The target is the DUF3768 domain-containing protein from the Rhizobium/Agrobacterium group, and the binder is an antibody Fv with a heavy chain (H:) and a light chain (L:), each numbered sequentially from its first residue.

Target sequence: MEKVVDPKIFRIRYLNDELRTEGSCRNGRVVAAGRLAQEHEKIGAVAAAVAAFDEWSDGDDPYGEHDFGKLDVDGEAVIWKIDYFSLDELHGSDHPEDPNVTVRILTLMFAEDY

Starting binder, heavy then light chain: VH: QVQLQESGPGLVAPSQSLSITCTVSGFSLTALDVNWVRQPPGKGLEWLGMITLIGGFYYNSALKSRLSISKDNSKSQVFLKMNSLHTDDTARYYCARGPIWDLEYWGQGTTLTVSS VL: DIVLTQSPASLSASVGETVTITCRASGNINGQLAWYQQKQGKSPQLLVYSASKLADGVPSRFSGSGSGTQYSLKINSLQPEDFGSYYCQHEFRNLYTFGGGTKLEIK

Structure prediction before any mutation:
């Protein structure tokens, strides 16, 4: 039986995919954290691999928001995650479907740092 | 190895403020998502809030007007502050984390008693 | 907001029995559910994640199952160390929710 996707979740997925695949969106940005933030020469390859990511699973993506994934990049395990904040960038957003009131941040990091 | 340890005042009078420290070790100073959870005596677990590795916050909506979470990366410490304490805030307070949605690593907890 | 309702609130059983405790979600959580064991005086310990996957070091007599809004933790052949409290937990957009707990006592 096919799962029914809430219309808000479809919009959230679209915005998350835009940020992940395009590297930018309205009020969105990509950041590196941990060791990856210090190894600038690797950030481009990691971002490209994350942009190409398509291995969704119910366990890692239970709502279909496309807000998290794990993958191997050049022999190193990588995690990426999207967080939703209000425009002050200090509090979680109550409206992740609305890019006019939500700052969307995609964080890239090696799994060892998480 | 990831380790978390809570420290706090133990006993506080009603209407005053709480400050509890979670000291983290075994992980990068710049890559911490940390959750706060409390447990009143004989009762269940209640999630209070979290601070993300990039410094943003999420709070339990019922408590958010009284809660503040902050961190000091240079000391590997996360702080929980709660204002306007009631006797109902008597509980064991834990810090806990990841890997992602599951809280695999917990501190031992520190007990707060709110009493005159 | 998702509410998790555990049942029963308490349960008495003998060593060697098989018990099942349940967690019902107020909306579809698609298998993103964890189970924790808390022995008296100790911190909670993760038992099951993603509804059915055992955390490292957890004995195979524990199993999780469920989908949609209905989830269960089954403990086959209870051992003395299994008595304590059990909690289910869900996360949505960095907001965490626990069930009310099930206390498992020796009969």
């Amino acid at each position: 039986m096919e799962k029914v996707v809430d219309p808000k979740i479809f919009r959230i997925r679209y915005l998350n995919d835009e940020l992940r695949t395009e590297g930018s969106c309205r009020n969105g940005r990509v950041v590196a954290a941990g060791r990856l933030a210090q190894e600038h020469e690797k950030i481009g390859a990691v971002a490209a691999a994350v942009a190409a990511f398509d291995e969704w699973s119910d366990g890692d993506d239970p709502y279909g928001e496309h807000d998290f994934g794990k993958l191997d990049v050049d022999g190193e395990a990588v995690i990426w995650k999207i967080d939703y904040f209000s425009l002050d960038e200090l509090h979680g957003s109550d409206h992740p479907e609305d890019p006019n009131v939500t700052v969307r941040i995609l964080t890239l990091m090696f799994a060892e740092d998480y | 190895q990831v380790q978390l340890q809570e420290s706090g005042p133990g006993l506080v009078a009603p209407s005053q403020s709480l400050s509890i420290t979670c000291t983290v070790s075994g992980f990068s100073l710049t890559a911490l998502d940390v959750n706060w959870v409390r447990q009143p005596p004989g009762k269940g677990l209640e999630w209070l809030g979290m601070i993300t590795l990039i410094g943003g916050f999420y709070y339990n909506s019922a408590l958010k007007s009284r809660l503040s979470i902050s961190k000091d990366n240079s000391k590997s410490q996360v702080f929980l502050k709660m204002n306007s304490l009631h006797t109902d805030d008597t509980a064991r307070y834990y810090c806990a984390r990841g890997p992602i949605w599951d809280l695999e690593y917990w501190g031992q907890g520190t007990t707060l008693t709110v009493s005159s | 907001d998702i509410v998790l309702t555990q049942s029963p609130a308490s349960l008495s059983a003998s060593v060697g029995e098989t018990v099942t405790i349940t967690c019902r979600a107020s909306g579809n959580i698609n298998g993103q559910l964890a189970w924790y064991q808390q022995k008296q005086g100790k911190s909670p310990q993760l038992l099951v994640y993603s509804a059915s996957k055992l955390a490292d070091g957890v004995p195979s007599r524990f199993s999780g199952s469920g989908s949609g809004t209905q989830y269960s933790l089954k403990i086959n052949s209870l051992q003395p160390e299994d008595f304590g409290s059990y909690y289910c937990q869900h996360e949505f957009r960095n907001l965490y929710t626990f069930g009310g707990g099930t206390k498992l006592e020796i009969k």

All structures and binding outcomes described here come from computation; none has been measured in a laboratory.

### H:T52W with H:Y58N

Q: Both edits fall in CDR-H2 of the starting design. H:Thr52 rests against target Phe85. H:Tyr58 hydrogen-bonds to the backbone of target Tyr84 and lies against Phe85 and Gly92. What happens when the first becomes a large aromatic and the second a small amide?

A: Predicted affinity falls, so the starting design remains the current lead. The model gives no reliable placement for this mutant, so its new contacts can't be read. One plausible reason is that asparagine is too small to replace the broad surface of tyrosine, though the two edits are not separated.

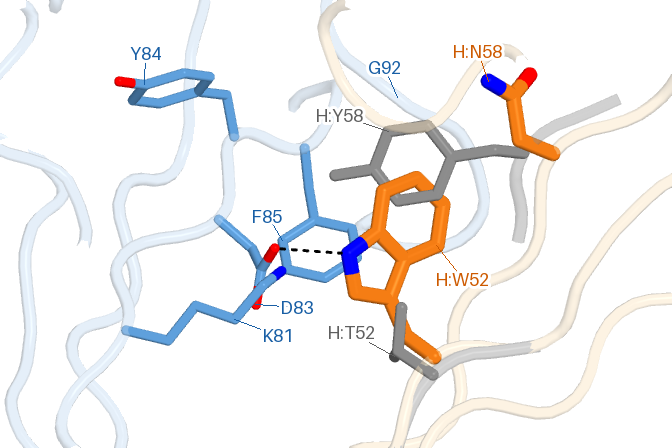
Close-up of H:T52W and H:Y58N near target Tyr84, Phe85 and Gly92, with the old side chains in gray, the new ones in orange and the target's residues in blue. Only one of the repeated predictions is pictured each time, with dashes for its possible hydrogen bonds; only those that persist from model to model count as bonds in the text.

### H:F57A

Q: H:Phe57, also in CDR-H2, pairs backbone to backbone with target Leu90 and Gly92, while its ring lies on Leu90. What does cutting the side chain back to a methyl group do?

A: This mutant is predicted to boost binding by a large margin, and it becomes the current lead. H:Ala57 keeps both backbone hydrogen bonds. The ring's contact with Leu90 goes, as do contacts from H:Leu53 to target Met109 and Tyr114. The listed contacts only shrink, so they don't explain the gain; perhaps the bulky ring is a poor fit here.

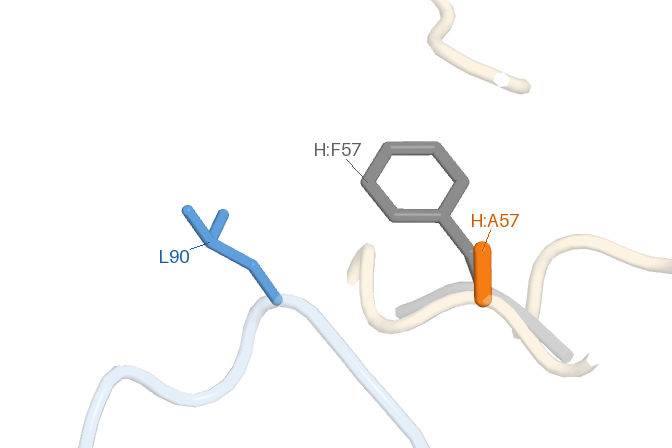
Close-up of H:F57A beside target Leu90.

### L:F92I with L:R93K

Q: In CDR-L3, L:Phe92 stacks against target Tyr63, and L:Arg93 forms a salt bridge with Glu65 while touching Tyr84. Here the aromatic becomes a branched aliphatic, and the arginine becomes a lysine with the same charge. Is that conservative enough?

A: It is expected to hurt, and badly; the H:F57A design stays in the lead. L:Ile92 still reaches Tyr63 and L:Lys93 still pairs with Glu65. However, the contact with Tyr84 disappears, and neighboring L:His90 no longer rests on Tyr63. Since the charge pairing survives, the lost packing is the likelier cause.

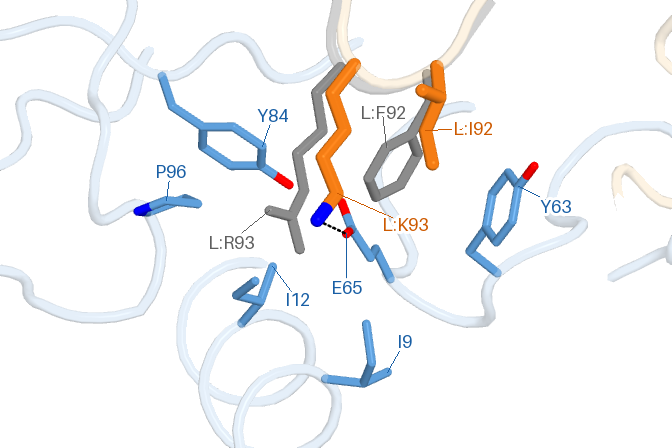
Close-up of L:F92I and L:R93K near target Tyr63, Glu65 and Tyr84.

### H:L32R with H:Y58H

Q: H:Leu32 in CDR-H1 touches target Asp113 and Tyr114. H:Tyr58 keeps its hydrogen bond to the Tyr84 backbone and its contacts with Phe85 and Gly92. Can arginine and histidine do these jobs?

A: Predicted affinity decreases sharply, and the current lead holds. H:Arg32 touches Asp113 but not Tyr114. H:His58 still meets Phe85 and Gly92 but loses the hydrogen bond to Tyr84, and H:Arg97 loses one to the backbone of Tyr114. Those two missing polar links probably contribute, though the edits can't be told apart.

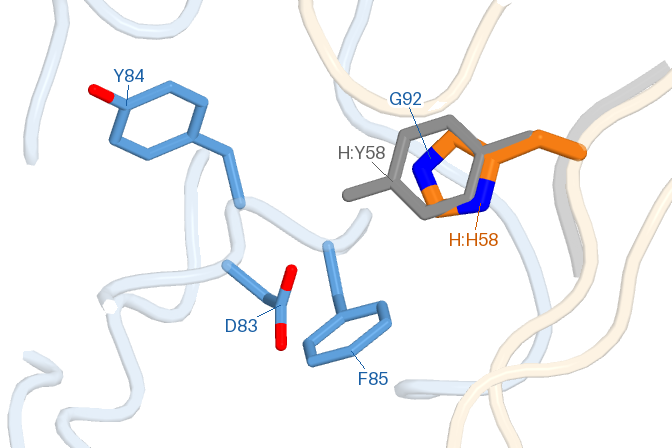
Close-up of H:Y58H near target Tyr84, Phe85 and Gly92.

### L:F92Y with L:R93Y

Q: The same CDR-L3 pair changes again, this time to two tyrosines. L:Phe92 covers target Tyr63; L:Arg93 is bound to Glu65 by charge and touches Tyr84. Does extra aromatic surface make up for the arginine?

A: No: the mutant is expected to reduce affinity by a wide margin, and the lead is unchanged. The predicted pose is too uncertain to list new contacts. A likely factor is that tyrosine carries no positive charge to answer Glu65.

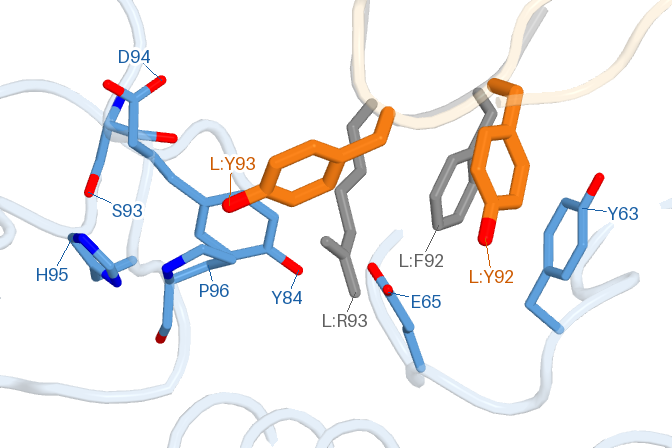
Close-up of L:F92Y and L:R93Y, laid onto the earlier design's pose, near target Tyr63, Glu65 and Tyr84.

### H:Y58I with H:R97F

Q: H:Tyr58 holds the Tyr84 backbone and covers Phe85 and Gly92. H:Arg97, in CDR-H3, hydrogen-bonds to the backbone of target Tyr114. What if both become purely hydrophobic?

A: The model predicts a large drop in affinity, leaving the current lead in place. There is no trustworthy pose to inspect. Neither an isoleucine nor a phenylalanine side chain can hydrogen-bond, so both polar links would be lost, which may well be the reason.

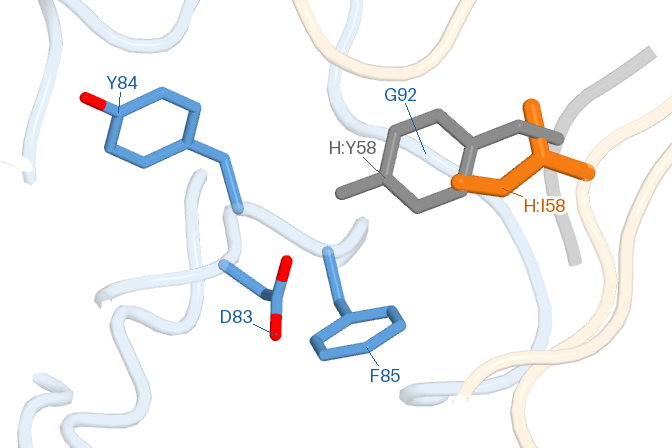
Close-up of H:Y58I near target Tyr84, Phe85 and Gly92.

### H:A31L with H:L32K

Q: These CDR-H1 neighbors sit at the edge of the interface. H:Ala31 makes only slight contact with target Ala33, Gly34 and Met109, while H:Leu32 touches Asp113 and Tyr114. What do a larger hydrophobic and a lysine bring?

A: Predicted affinity rises, and this mutant becomes the current lead, now carrying H:A31L, H:L32K and H:F57A. H:Leu31 covers Ala33, Met109 and Asp113. H:Lys32 hydrogen-bonds to the backbone of Asp113 and Tyr114. There are losses too, including a salt bridge from H:Asp33 to target Lys81. The new contacts seem to outweigh them, but credit can't be divided between the edits.

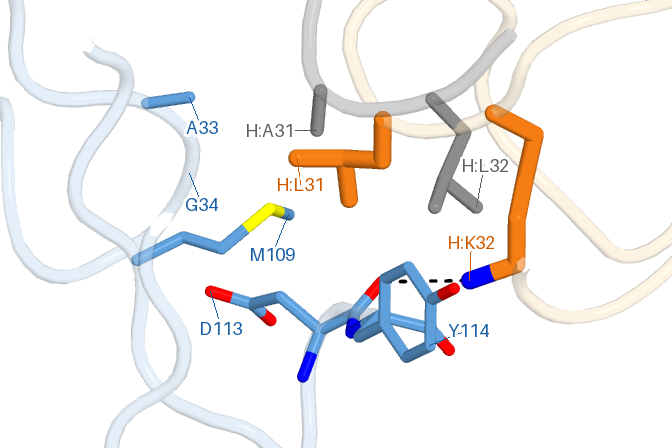
Close-up of H:A31L and H:L32K near target Ala33, Met109, Asp113 and Tyr114.

### H:G56Y with L:N94G

Q: H:Gly56 in CDR-H2 lies close to target Phe85, Glu89 and Leu90 but makes little contact. L:Asn94 in CDR-L3 hydrogen-bonds to target Lys81 and Asp83. One position gains a large side chain and the other loses its own. How does the trade come out?

A: Binding is predicted to diminish greatly, and the current lead stands. No dependable pose comes out of the model. Glycine has no side chain with which to replace the asparagine's hydrogen bonds, one likely cost, but the tyrosine's share remains unknown here.

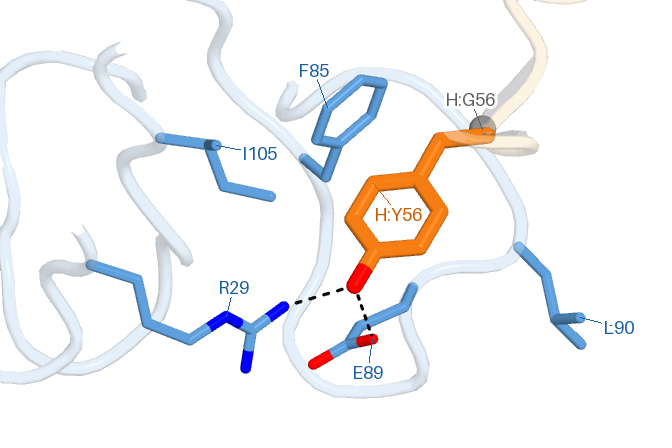
Close-up of H:G56Y near target Phe85, Glu89 and Leu90.

### L:I29W with L:R93G

Q: L:Ile29 in CDR-L1 just grazes target Pro62 and Tyr63. In the current lead, L:Arg93 makes salt bridges with Asp6 and Glu65 and also touches Tyr84 and Pro96. What follows from a tryptophan at the first and no side chain at the second?

A: The mutant is expected to hurt binding severely, so nothing is carried forward. Its placement is again unreliable. Removing the arginine removes the positive charge facing two acidic residues, a plausible cause, though the tryptophan may add to the harm.

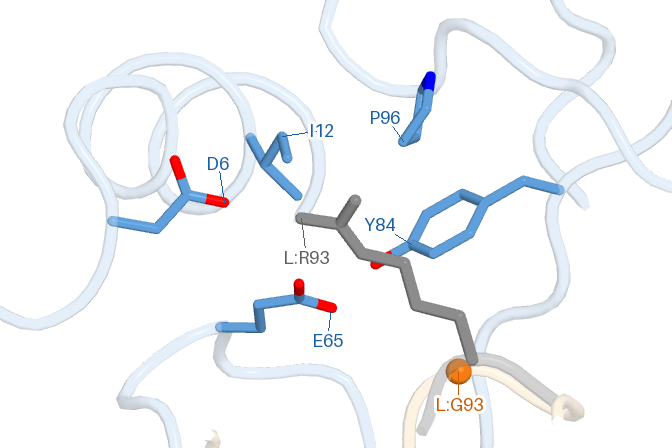
Close-up of L:R93G, laid onto the earlier design's pose, near target Asp6, Glu65, Tyr84 and Pro96.

### H:K32L with H:I100V

Q: H:Lys32 hydrogen-bonds to the backbone of Asp113 and Tyr114. H:Ile100, in CDR-H3, touches target Phe68, Lys81 and Tyr114. Position 32 returns to leucine while position 100 loses one carbon. Which way does this go?

A: Predicted affinity falls, and the lysine-bearing lead stays. H:Leu32 touches only Tyr114, and H:Val100 lets go of Lys81. H:Asp33 does gain a salt bridge with Lys81 and a hydrogen bond to Tyr114, yet this is not enough. Leucine's inability to hydrogen-bond is a likely part of the loss.

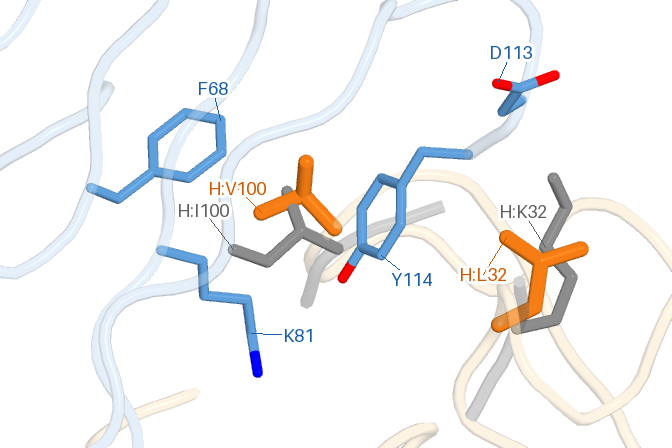
Close-up of H:K32L and H:I100V near target Phe68, Lys81, Asp113 and Tyr114.

### H:Y58P with L:Q32R

Q: H:Tyr58 still links to the Tyr84 backbone and covers Phe85 and Gly92. L:Gln32 in CDR-L1 rests on target Pro62. Could an arginine on the light chain offset a proline on the heavy chain?

A: Not according to the model: the pair is expected to reduce affinity, and the current lead remains. L:Arg32 keeps Pro62 and adds a hydrogen bond to the backbone of Asp60. H:Pro58, however, has only marginal contact with Gly92, and L:Asn94 loses its bond to Lys81. The small, nonpolar proline probably leaves too much of tyrosine's role unfilled.

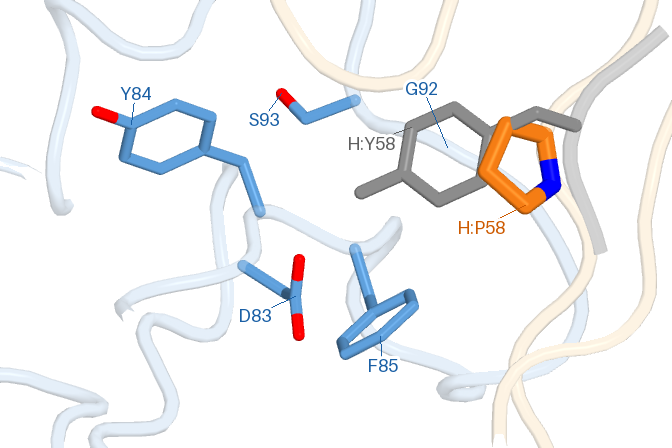
Close-up of H:Y58P near target Tyr84, Phe85 and Gly92.

### H:A57F with L:N94G

Q: H:Ala57 pairs through its backbone with Leu90 and Gly92, and L:Asn94 hydrogen-bonds to Lys81 and Asp83. Phenylalanine returns at 57, and the asparagine becomes glycine. What does the model say?

A: Predicted affinity drops steeply, with the current lead retained. The pose is not settled enough to describe contacts. The result agrees with the earlier preference for a small residue at 57, but the asparagine's lost hydrogen bonds could account for much of it.

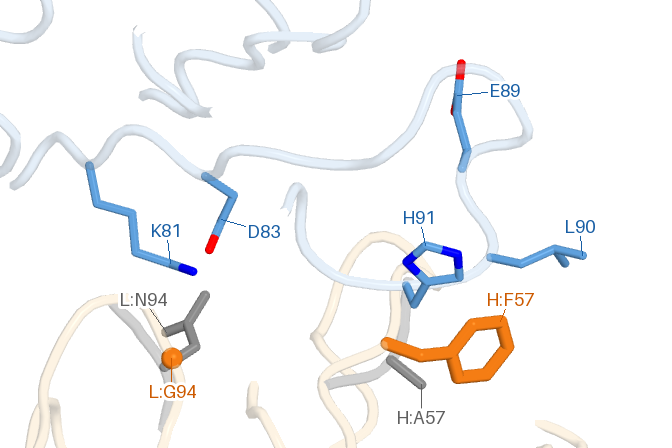
Close-up of H:A57F and L:N94G near target Lys81, Asp83 and Leu90.

### H:G56H

Q: H:Gly56 changes alone this time. It sits near Phe85, Glu89 and Leu90 with almost no contact of its own. Is there room for histidine?

A: Apparently not: the edit by itself is predicted to diminish binding greatly, and the lead is kept. The model finds no convincing pose. With no partner edit to share the blame, the simplest inference is that a sizeable side chain is poorly tolerated here.

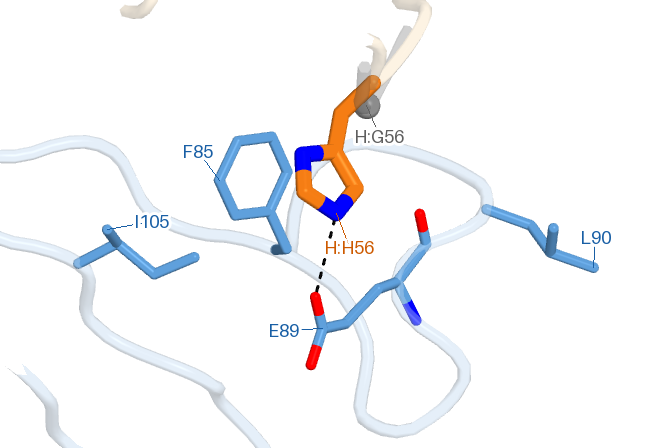
Close-up of H:G56H near target Phe85, Glu89 and Leu90.

### H:I54L with L:F92R

Q: H:Ile54 in CDR-H2 touches target Phe85 and Ile105, and L:Phe92 covers Tyr63. The first edit only reshapes a hydrophobic side chain; the second replaces a ring with a long, positively charged one. Does this help?

A: It is expected to enhance affinity, and the mutant becomes the current lead, adding both edits to the three already carried. H:Leu54 keeps the same two partners. L:Arg92 still lies on Tyr63 and gains a salt bridge with Glu65. That added charge pairing is the most visible candidate for the gain, though the leucine may contribute.

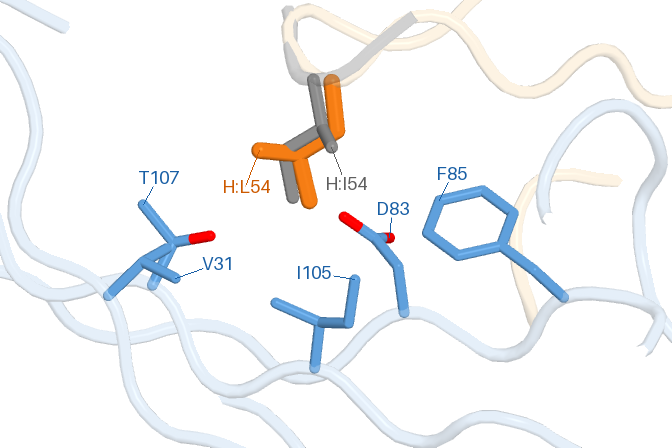
Close-up of H:I54L near target Phe85 and Ile105.

### H:W101R

Q: H:Trp101 in CDR-H3 lies against target Asp60 and Phe68. Arginine gives up the aromatic surface for a charge close to acidic residues. Which matters more?

A: Predicted affinity stays about level, so the current lead keeps its tryptophan. H:Arg101 hydrogen-bonds to the backbone of Gly59 and Asp60, forms a salt bridge with Asp67 and still touches Phe68. The polar gains seem roughly to balance the lost aromatic surface.

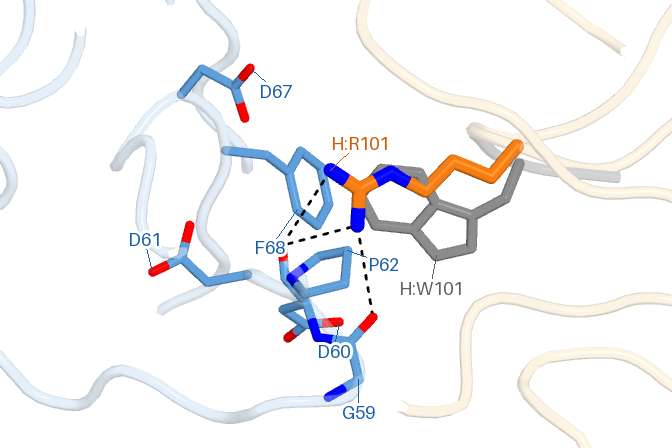
Close-up of H:W101R near target Gly59, Asp60, Asp67 and Phe68.

### H:G56Y with L:N30Y

Q: Tyrosine is tried again at H:Gly56, which makes little contact. Alongside it, L:Asn30 in CDR-L1, which touches Asp58 and Pro62 and hydrogen-bonds to the Pro62 backbone, also becomes tyrosine. What do two new rings do?

A: The mutant is predicted to weaken binding dramatically, and the lead is unchanged. This time the pose is readable. H:Tyr56 hydrogen-bonds to target Arg29 and Glu89 and covers Phe85 and Ile105. Meanwhile H:Leu54 loses Phe85, H:Ala57 loses its backbone bond with Leu90, and L:Tyr30 lacks the old bond to Pro62. The bulky ring at 56 probably displaces its neighbors.

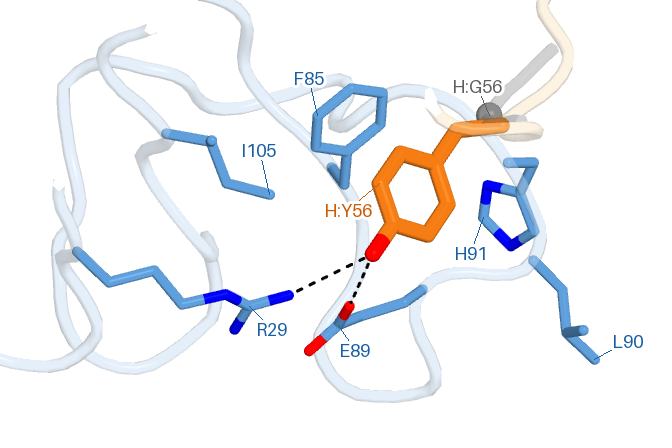
Close-up of H:G56Y near target Arg29, Phe85, Glu89 and Leu90.

### H:G56Y with L:Q32V

Q: H:G56Y now comes with a different partner: L:Gln32, which rests on Pro62, becomes valine. Does the outcome change?

A: Hardly: predicted affinity again decreases by a large amount, and the current lead holds. L:Val32 keeps Pro62. H:Tyr56 makes the same new contacts as before, and H:Leu54 and H:Ala57 suffer the same losses. The repeated pattern points to crowding at 56.

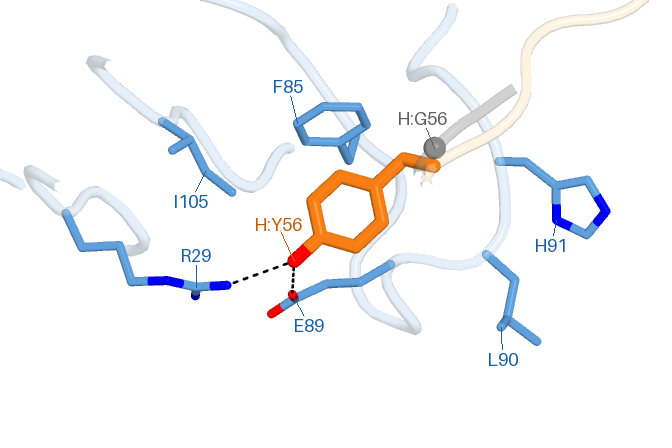
Close-up of H:G56Y, paired with L:Q32V, near target Arg29, Phe85, Glu89 and Leu90.

### H:G55A with H:P99K

Q: H:Gly55 in CDR-H2 lies near Glu89 and Leu90, and H:Pro99 in CDR-H3 near Tyr114, both with minimal contact. What do a methyl group and a lysine add?

A: The model sees essentially no change, and the current lead is not replaced. H:Ala55 remains a bystander, while the backbone of H:Lys99 gains a hydrogen bond to Tyr114. Neither position seems to carry much of the predicted binding.

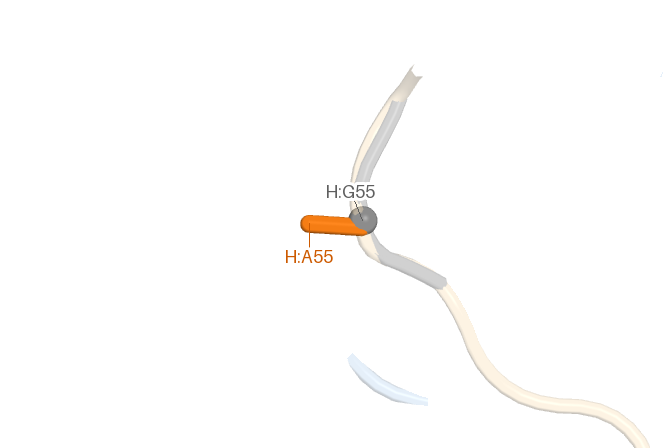
Close-up of H:G55A, where no target residue is close enough to be drawn.

### The best design and what this target wants

The best design overall is the one that introduced H:I54L and L:F92R. It also carries H:A31L, H:L32K and H:F57A, and its predicted affinity is far above the start's.

Final binder, heavy then light chain: VH: QVQLQESGPGLVAPSQSLSITCTVSGFSLTLKDVNWVRQPPGKGLEWLGMITLLGGAYYNSALKSRLSISKDNSKSQVFLKMNSLHTDDTARYYCARGPIWDLEYWGQGTTLTVSS VL: DIVLTQSPASLSASVGETVTITCRASGNINGQLAWYQQKQGKSPQLLVYSASKLADGVPSRFSGSGSGTQYSLKINSLQPEDFGSYYCQHERRNLYTFGGGTKLEIK

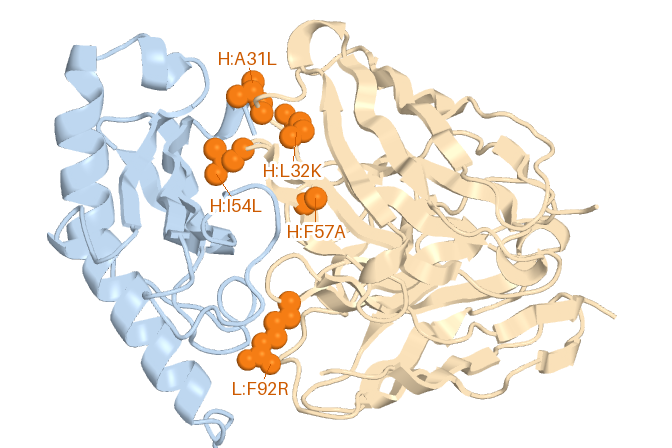
The whole final complex, with the target in pale blue, the binder in pale orange and the side chains that differ from the start as orange spheres.

The predictions favor a CDR-H2 that stays slim where it runs along target Leu90 and Gly92. Position H:56 should remain glycine: histidine alone fails badly, and tyrosine fails with every partner. Alanine suits H:57, where the backbone does the bonding. H:58 seems to need tyrosine, which combines a hydrogen bond with broad contact; asparagine, histidine, isoleucine and proline all do worse, though always alongside another edit. At H:54, a medium-sized hydrophobic suits Phe85 and Ile105.

In CDR-H1, the favored pair is a hydrophobic residue at H:31 and lysine at H:32, next to Asp113 and Tyr114. On the light chain, the acidic Glu65 appears to reward arginine at both 92 and 93. Lysine, tyrosine and glycine at 93 all score poorly, but never as lone edits. L:Asn94 is probably worth keeping for its bonds to Lys81 and Asp83, although its loss is never tested alone. H:101 is more flexible, with tryptophan and arginine predicted to be about equal.

Above all, the predictions advise against bulk at H:56 and against giving up the positive charge that faces Glu65.